The starting design is an 87-residue helical minibinder that rests its first and third helices against the target, a MIP18 family-like domain-containing protein from Pseudomonadota. Every structure and every effect on binding described here is computed, not measured.

Target: MIRAEAMSEPENATVCDSIRDALRMIIDPELGRNIVDLGLIYDVSVEDGGIAHVTMTTTTKGCPASEYLKEAVRNCVWYVPGVEYAEVRLTYEPAWTPDMMAG

Starting design: SSYEKMVKLVRFYNYLLYIFVVLLMDEEVTVEEVEELYYEFLDLLDEFGREYGIDEDDVERFKNKLKDFYESAREAVEEREKERANQ

A model of the two together, with the target as the first chain:
């Protein structure tokens, strides 16, 4: 959603920040750290009408943790103020690497 | 407020799922263990809802989410049990 991000108003940017803050409560069961600090959230955008789009990954493909993490993200985003609908996409392109961890 | 109660419910539910996934990472986990945890977590959701005065419809919605997660998890563990038996 490049166009939506490029046209975001301060209000949408604030909702995106709130989404990232909420996602920090979600802990990766393999590494024991929150998924935002691990760099597992590749993109967060909000369209007009409160349609949130989250693109995420997991550290290991095809494990039980990936299903949990995707559901946990969706649940959190649905209840962020300003979000009317949440779409969560899991991708492994690019593959996650430890260099993606935030400092 | 109603929003604060929903945030509490979401945090609690995600914590329960975290525990569930930790169990599922044990390669020797059994279907029986997954089922026991599922029923325990249903009770915990009901107790949490009563404790914090959460709308019963909201609690029921999350119990349905847990059921969907459980059914997927149970199927995966059944396949792992079959693979272990074939080794």
């Amino acid at each position: 959603m490049i166009r939506a991000e490029a046209m975001s108003e301060p209000e949408n940017a604030t909702v995106c920040d709130s989404i990232r803050d909420a996602l920090r409560m979600i802990i990766d069961p393999e590494l024991g750290r929150n998924i935002v600090d691990l760099g597992l959230i590749y993109d967060v955008s909000v369209e007009d009408g409160g349609i949130a789009h989250v693109t995420m990954t997991t550290t290991t493909k095809g494990c039980p943790a990936s299903e949990y993490l995707k559901e946990a993200v969706r649940n959190c985003v649905w209840y962020v103020p300003g979000v009317e609908y949440a779409e969560v996409r899991l991708t492994y392109e690019p593959a996650w690497t430890p260099d993606m961890m935030a400092g | 407020s109603s929003y604060e109660k929903m945030v509490k419910l979401v945090r609690f539910y995600n914590y329960l799922l975290y525990i569930f996934v930790v169990l599922l990472m044990d390669e020797e986990v059994t279907v029986e263990e997954v089922e026991e945890l599922y029923y325990e977590f249903l009770d915990l959701l009901d107790e949490f809802g009563r404790e914090y005065g959460i709308d019963e419809d909201d609690v029921e919605r999350f119990k349905n989410k847990l059921k969907d997660f459980y059914e997927s998890a149970r199927e995966a563990v059944e396949e792992r049990e079959k693979e272990r038996a074939n080794q």

The binder's first helix makes most of the contacts. Its Met6 and Val10 lie against target Tyr79, Leu17, Tyr18 and Val21 gather around target Tyr68, and Leu24 and Met25 reach target Pro64 and the Pro29–Glu30 loop, respectively. From the third helix, Lys65 hydrogen-bonds to target Asn75 and Phe69 touches target Tyr68. All mutations are in the binder.

## Trial 1

What does Arg11Lys + Leu17Thr + Val21Ala do to the starting design? Predicted affinity rises, making this the current lead. Lys11 keeps arginine's contact with target Met25. Thr17 and Ala21 stay on target Tyr68 but give up Glu71 and Ala65, respectively, while binder Tyr13 now packs against target Glu71. Smaller side chains may let the helix settle better, though no mutation is tested alone.

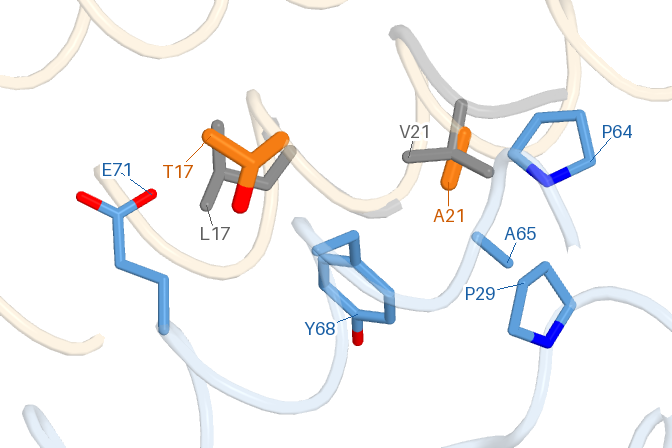
Val21Ala and Leu17Thr near target Pro29, Tyr68 and Glu71, with old side chains gray, new ones orange and target residues blue. Dashes in these pictures mark polar contacts in a single prediction; the text goes by what most predictions agree on, which may be fewer bonds.

## Trial 2

How about Tyr3Trp + Val10Asn? Predicted affinity falls. Trp3 still touches target Tyr79 but loses tyrosine's hydrogen bond to its backbone. Asn10 gains one to the backbone of target Asn75, yet binder Asn14 loses its bond to target Ala72. The new polar contact apparently does not repay the losses.

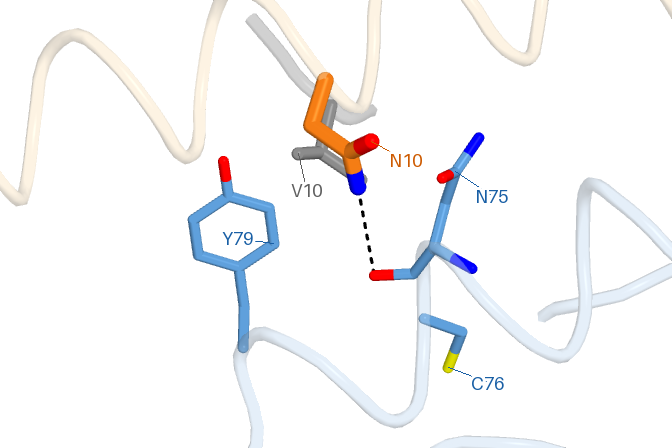
Val10Asn beside target Asn75, Cys76 and Tyr79.

## Trial 3

Where does Lys11Glu + Ala21Leu + Leu24Tyr + Lys65Pro lead? To a steep fall in predicted affinity, with no reliable bound structure to inspect. Larger side chains might crowd target Tyr68 and Pro64. Proline also removes the lysine that bonded to target Asn75 and could disrupt the binder's third helix.

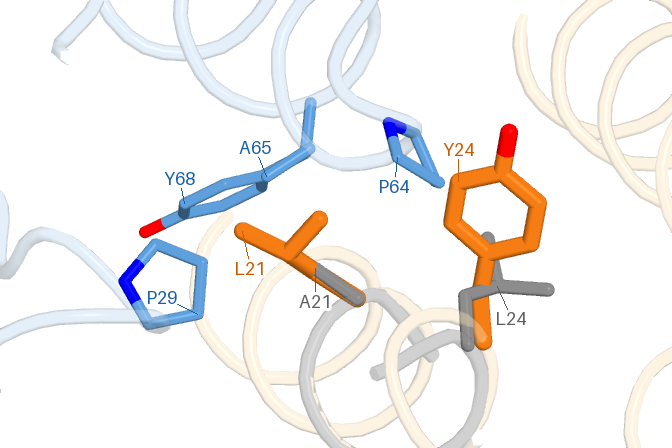
Ala21Leu and Leu24Tyr, overlaid on the earlier pose, near target Pro29, Pro64, Ala65 and Tyr68.

## Trial 4

What would you expect from Tyr3Arg + Phe12Leu + Thr17Leu + Ala21Val? Predicted affinity falls. Arg3 only grazes target Tyr79, losing the backbone hydrogen bond, and position 12 stays off the interface. Leu17 and Val21 restore the original bulk at target Tyr68, and Val21 regains Ala65, but binder Phe69 loses Tyr68. Crowding there could contribute.

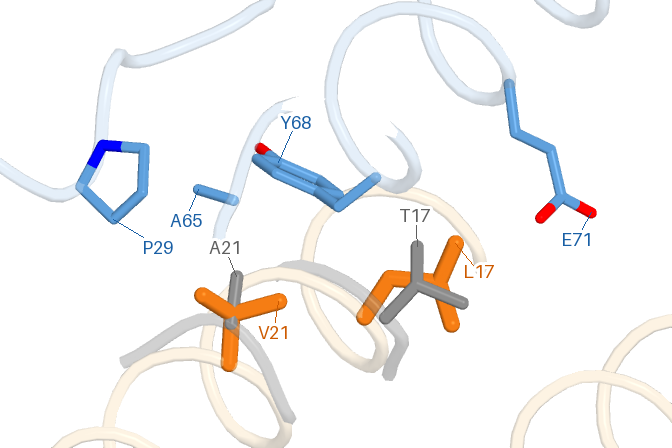
Ala21Val and Thr17Leu beside target Pro29, Ala65, Tyr68 and Glu71.

## Trial 5

And Tyr3His + Ile19Val + Leu24Glu + Ala76Ser? This time predicted affinity rises, and the variant becomes the current lead. His3 preserves the backbone hydrogen bond to target Tyr79 and adds packing on Pro81. Glu24 stays against target Pro64, which binder Met25 now also reaches, while Ala21 leaves target Pro29. Positions 19 and 76 make no lasting target contact. The compact histidine ring plausibly helps, but cannot take sole credit.

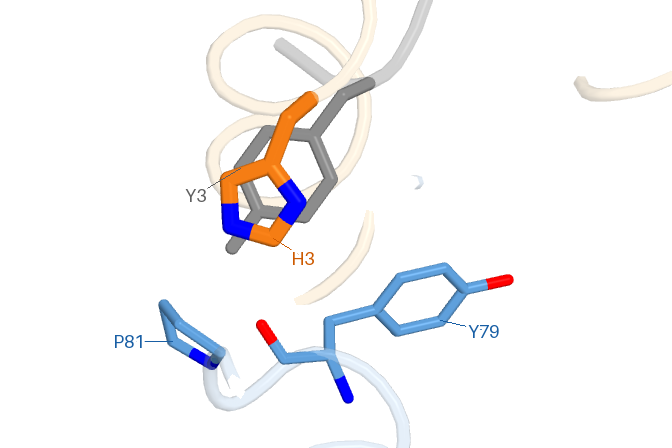
Tyr3His beside target Tyr79 and Pro81.

## Trial 6

What follows from Met6Phe + Ala21Glu + Glu24Asp + Phe69Leu? Predicted affinity drops sharply, and the model cannot place the binder with confidence. The replaced residues lay against target Tyr79, Tyr68 and Pro64. Burying a charge at position 21 is one possible cost among several.

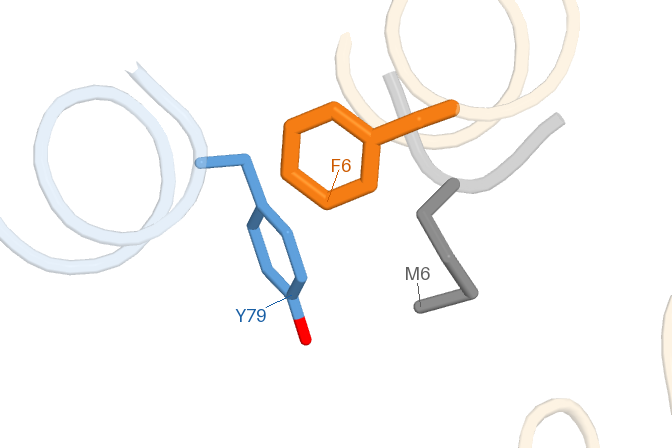
Met6Phe, overlaid on the earlier pose, beside target Tyr79.

## Trial 7

Which way does Ala21Leu + Lys65Gln move things? Predicted affinity falls a long way. Leu21 touches target Pro29, Pro64 and Ala65 as well as Tyr68, and Gln65 hydrogen-bonds to target Glu71 as well as Asn75. However, binder Met25 loses target Pro64, and lysine's positive charge is gone. Leucine may wedge the surfaces apart: more contacts need not mean a better fit.

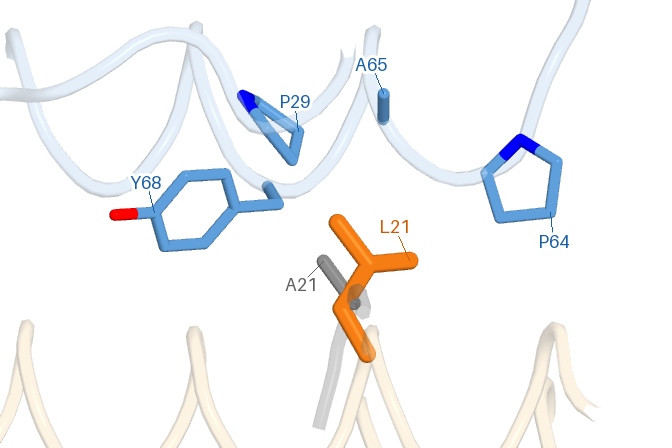
Ala21Leu among target Pro29, Pro64, Ala65 and Tyr68.

## Trial 8

How does Val10Ile + Ala21Gly + Phe62Met + Lys65His fare? Predicted affinity plunges, leaving no trustworthy pose. Val10 and Lys65 had both met target Asn75, while Phe62 only brushed Tyr79. Glycine removes the methyl group facing target Tyr68 and tends to loosen helices, but the cause remains uncertain.

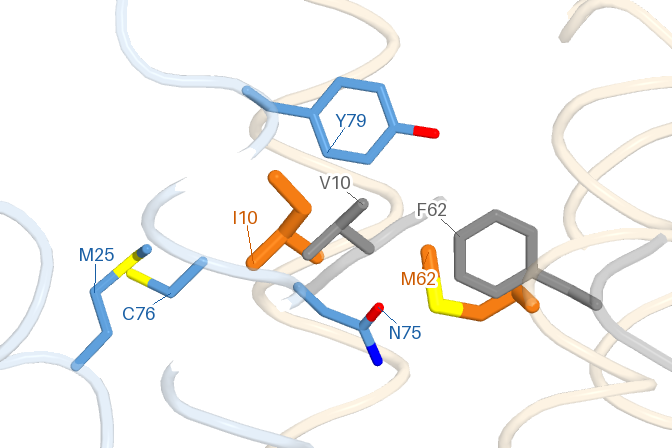
Val10Ile and Phe62Met near target Asn75, Cys76 and Tyr79.

## Trial 9

What happens with His3Arg + Glu24Leu? Predicted affinity falls. Arg3 loses histidine's hydrogen bond and packing at target Tyr79, and Leu24 hardly reaches target Pro64. As in trial 4, flexible arginine seems a poor substitute for a ring.

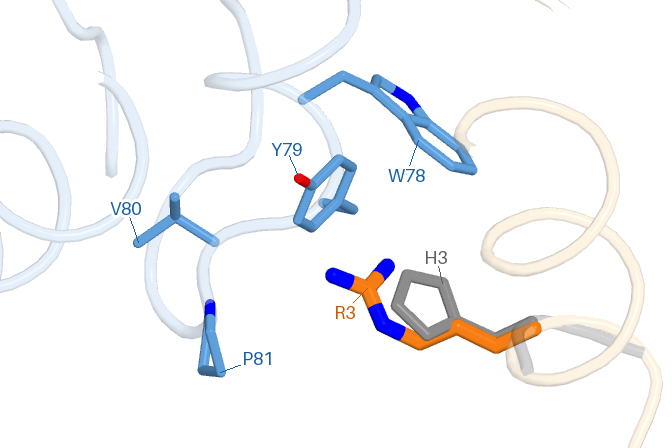
His3Arg, with the old binder overlaid on the new pose, near target Trp78, Tyr79 and Pro81.

## Trial 10

What about Met6Thr + Thr17Ala + Met25Ile? The fall in predicted affinity is large. Thr6 loses the target, although Ala17 keeps target Tyr68. Ile25 holds target Pro29 and Glu30 but misses Pro64, perhaps because it branches close to the backbone. Elsewhere, binder Asn14 loses target Ala72 and binder Tyr18 loses target Pro29, which scattered new contacts apparently cannot offset.

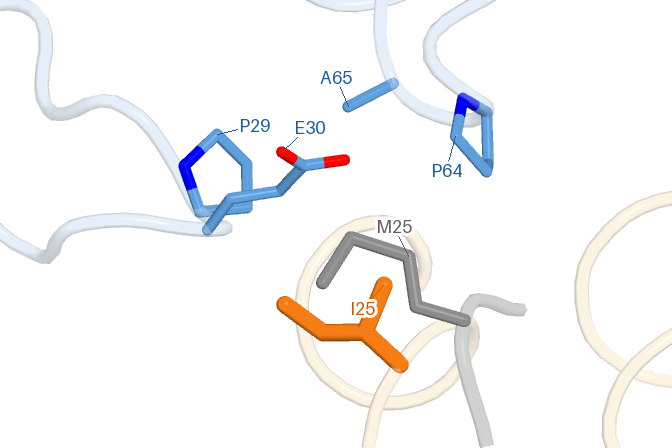
Met25Ile near target Pro29, Glu30 and Pro64.

## Trial 11

What comes of Tyr18Phe + Glu24Phe + Met25Trp + Arg61Lys? Predicted affinity falls steeply, and no dependable complex emerges. Large rings may not fit beside target Pro29 and Pro64. Position 18 also loses its hydroxyl, and the arginine that bonded to target Tyr79 is replaced.

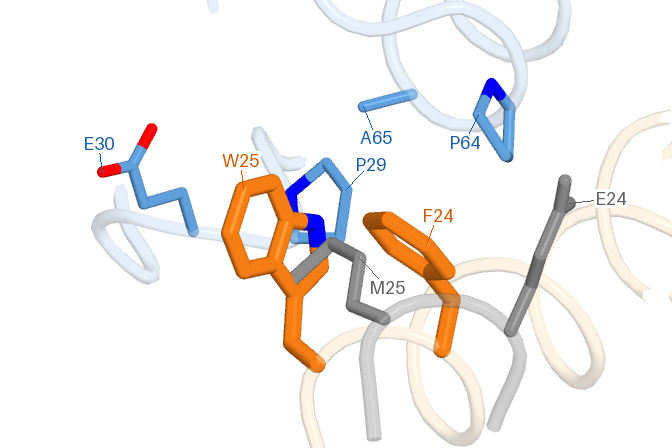
Met25Trp and Glu24Phe near target Pro29, Glu30 and Pro64.

## Trial 12

What if we try Tyr18Phe + Val22Ala + Glu24Ala + Met25Ala? Again predicted affinity falls heavily, with the binder's placement unresolved. All four positions faced the target around Pro29 or Pro64, so trimming them together may leave too little to cover that patch.

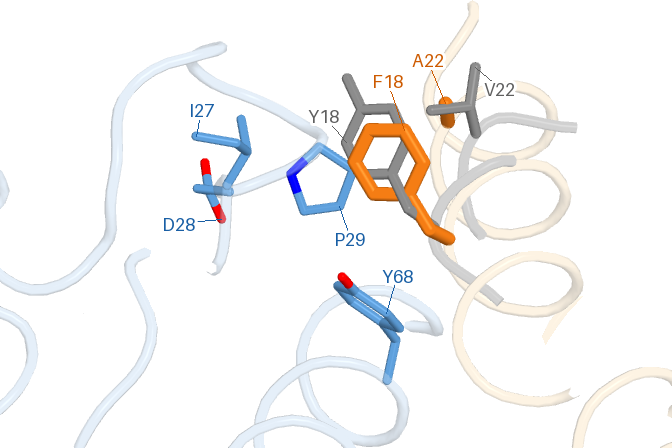
Tyr18Phe and Val22Ala near target Ile27, Pro29 and Tyr68.

## Trial 13

How does the design respond to Glu24Arg + Phe69Lys? With a large fall in predicted affinity. Arg24 still touches target Pro64, and Lys69 trades packing on target Tyr68 for a salt bridge with Glu71. Binder Met25 and Lys65 lose their respective holds on target Pro64 and Asn75. An exposed charge pair may be worth less than aromatic packing here.

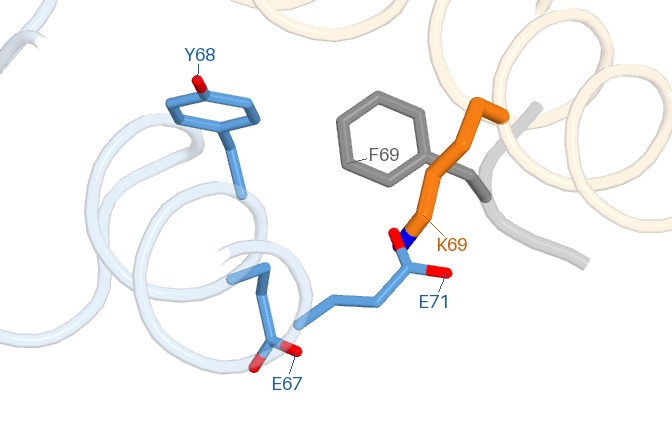
Phe69Lys near target Glu67, Tyr68 and Glu71.

## Trial 14

What do you make of Ala21Val + Met25Gln + Arg61Phe + Phe62Tyr? Predicted affinity falls markedly. Val21 adds target Pro29 and Ala65, but polar Gln25 only skims the target loop and leaves Pro64. Phe61 cannot keep arginine's hydrogen bond to target Tyr79, Tyr62 remains marginal, and binder Lys65 releases target Asn75. The damage may be spread across both helices.

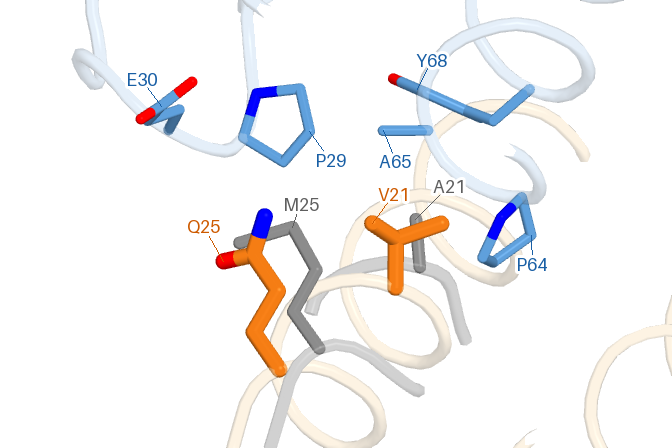
Met25Gln and Ala21Val near target Pro29, Glu30, Pro64 and Tyr68.

## Trial 15

And Val7Ala + Tyr18Gly + Phe69Ser? Predicted affinity drops far, without a credible docked arrangement. Val7 scarcely met the target, but Tyr18 spanned target Ile27, Pro29 and Tyr68, and Phe69 also lay on Tyr68. Removing both rings probably strips away central packing.

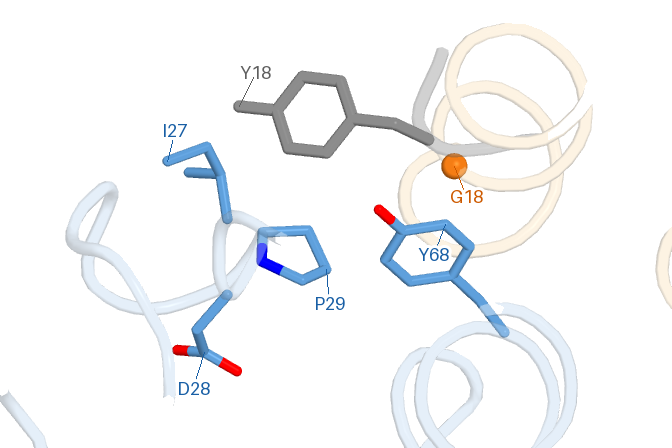
Tyr18Gly, overlaid on the earlier pose, near target Ile27, Pro29 and Tyr68.

## Trial 16

What does Glu24Ala + Met25Leu bring? Predicted affinity rises greatly, giving a new current lead. Ala24 keeps target Pro64, and Leu25 keeps Pro29, Glu30 and Pro64. Farther along, binder His3 and Met6 pick up target Trp78, Val7 takes over from Met6 on target Tyr79, and Lys65 loses its bond to target Asn75. Leucine is less flexible than methionine, and alanine removes a charge and favors helices, which together may seat the binder better. Glu24Ala also appeared in trial 12, so its surroundings seem to matter.

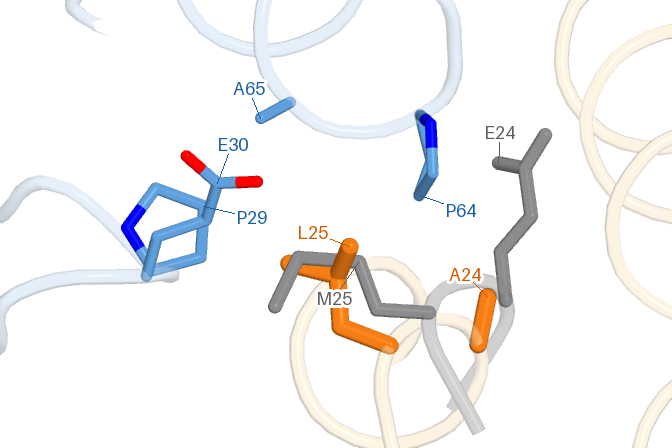
Met25Leu and Glu24Ala beside target Pro29, Glu30 and Pro64.

## What the target asks of a binder

The best design combines the mutations kept from trials 1, 5 and 16. Its interface is confidently modelled, and its predicted affinity is far above that of the start.

Final design: SSHEKMVKLVKFYNYLTYVFAVLALDEEVTVEEVEELYYEFLDLLDEFGREYGIDEDDVERFKNKLKDFYESARESVEEREKERANQ

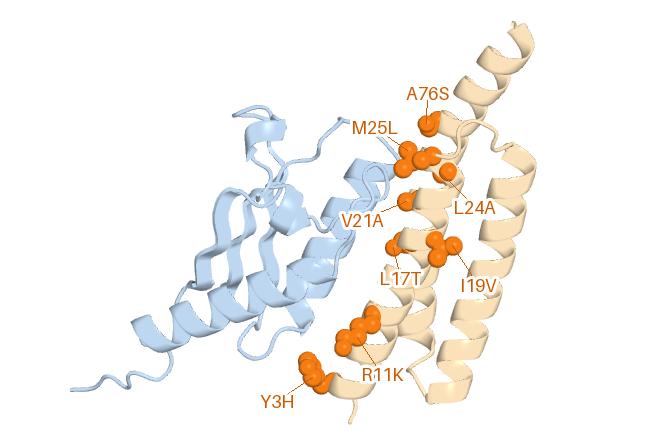
The final complex, with the target pale blue, the binder pale orange and side chains changed from the start as orange spheres.

The predictions favor small binder residues, Thr17 and Ala21, against target Tyr68, flanked by the aromatic Tyr18 and Phe69. At the target's Pro29 and Pro64, they favor a small Ala24 beside a medium-sized, nonpolar Leu25. Binder His3, Met6, Val7 and Val10 cover the target's Trp78–Tyr79 patch with a compact ring and nonpolar side chains. Polar support comes from binder Asn14 bonding to target Ala72 and Asn75, Lys65 pairing with target Glu71, and Ser72 bonding to target Glu67.

They disfavor arginine at binder position 3, anything larger or smaller than alanine at 21, large rings at 24 and 25, and loss of the rings at 18 and 69. Because mutations always came in groups, these preferences are inferences, but overall the predictions favor a close fit over added bulk.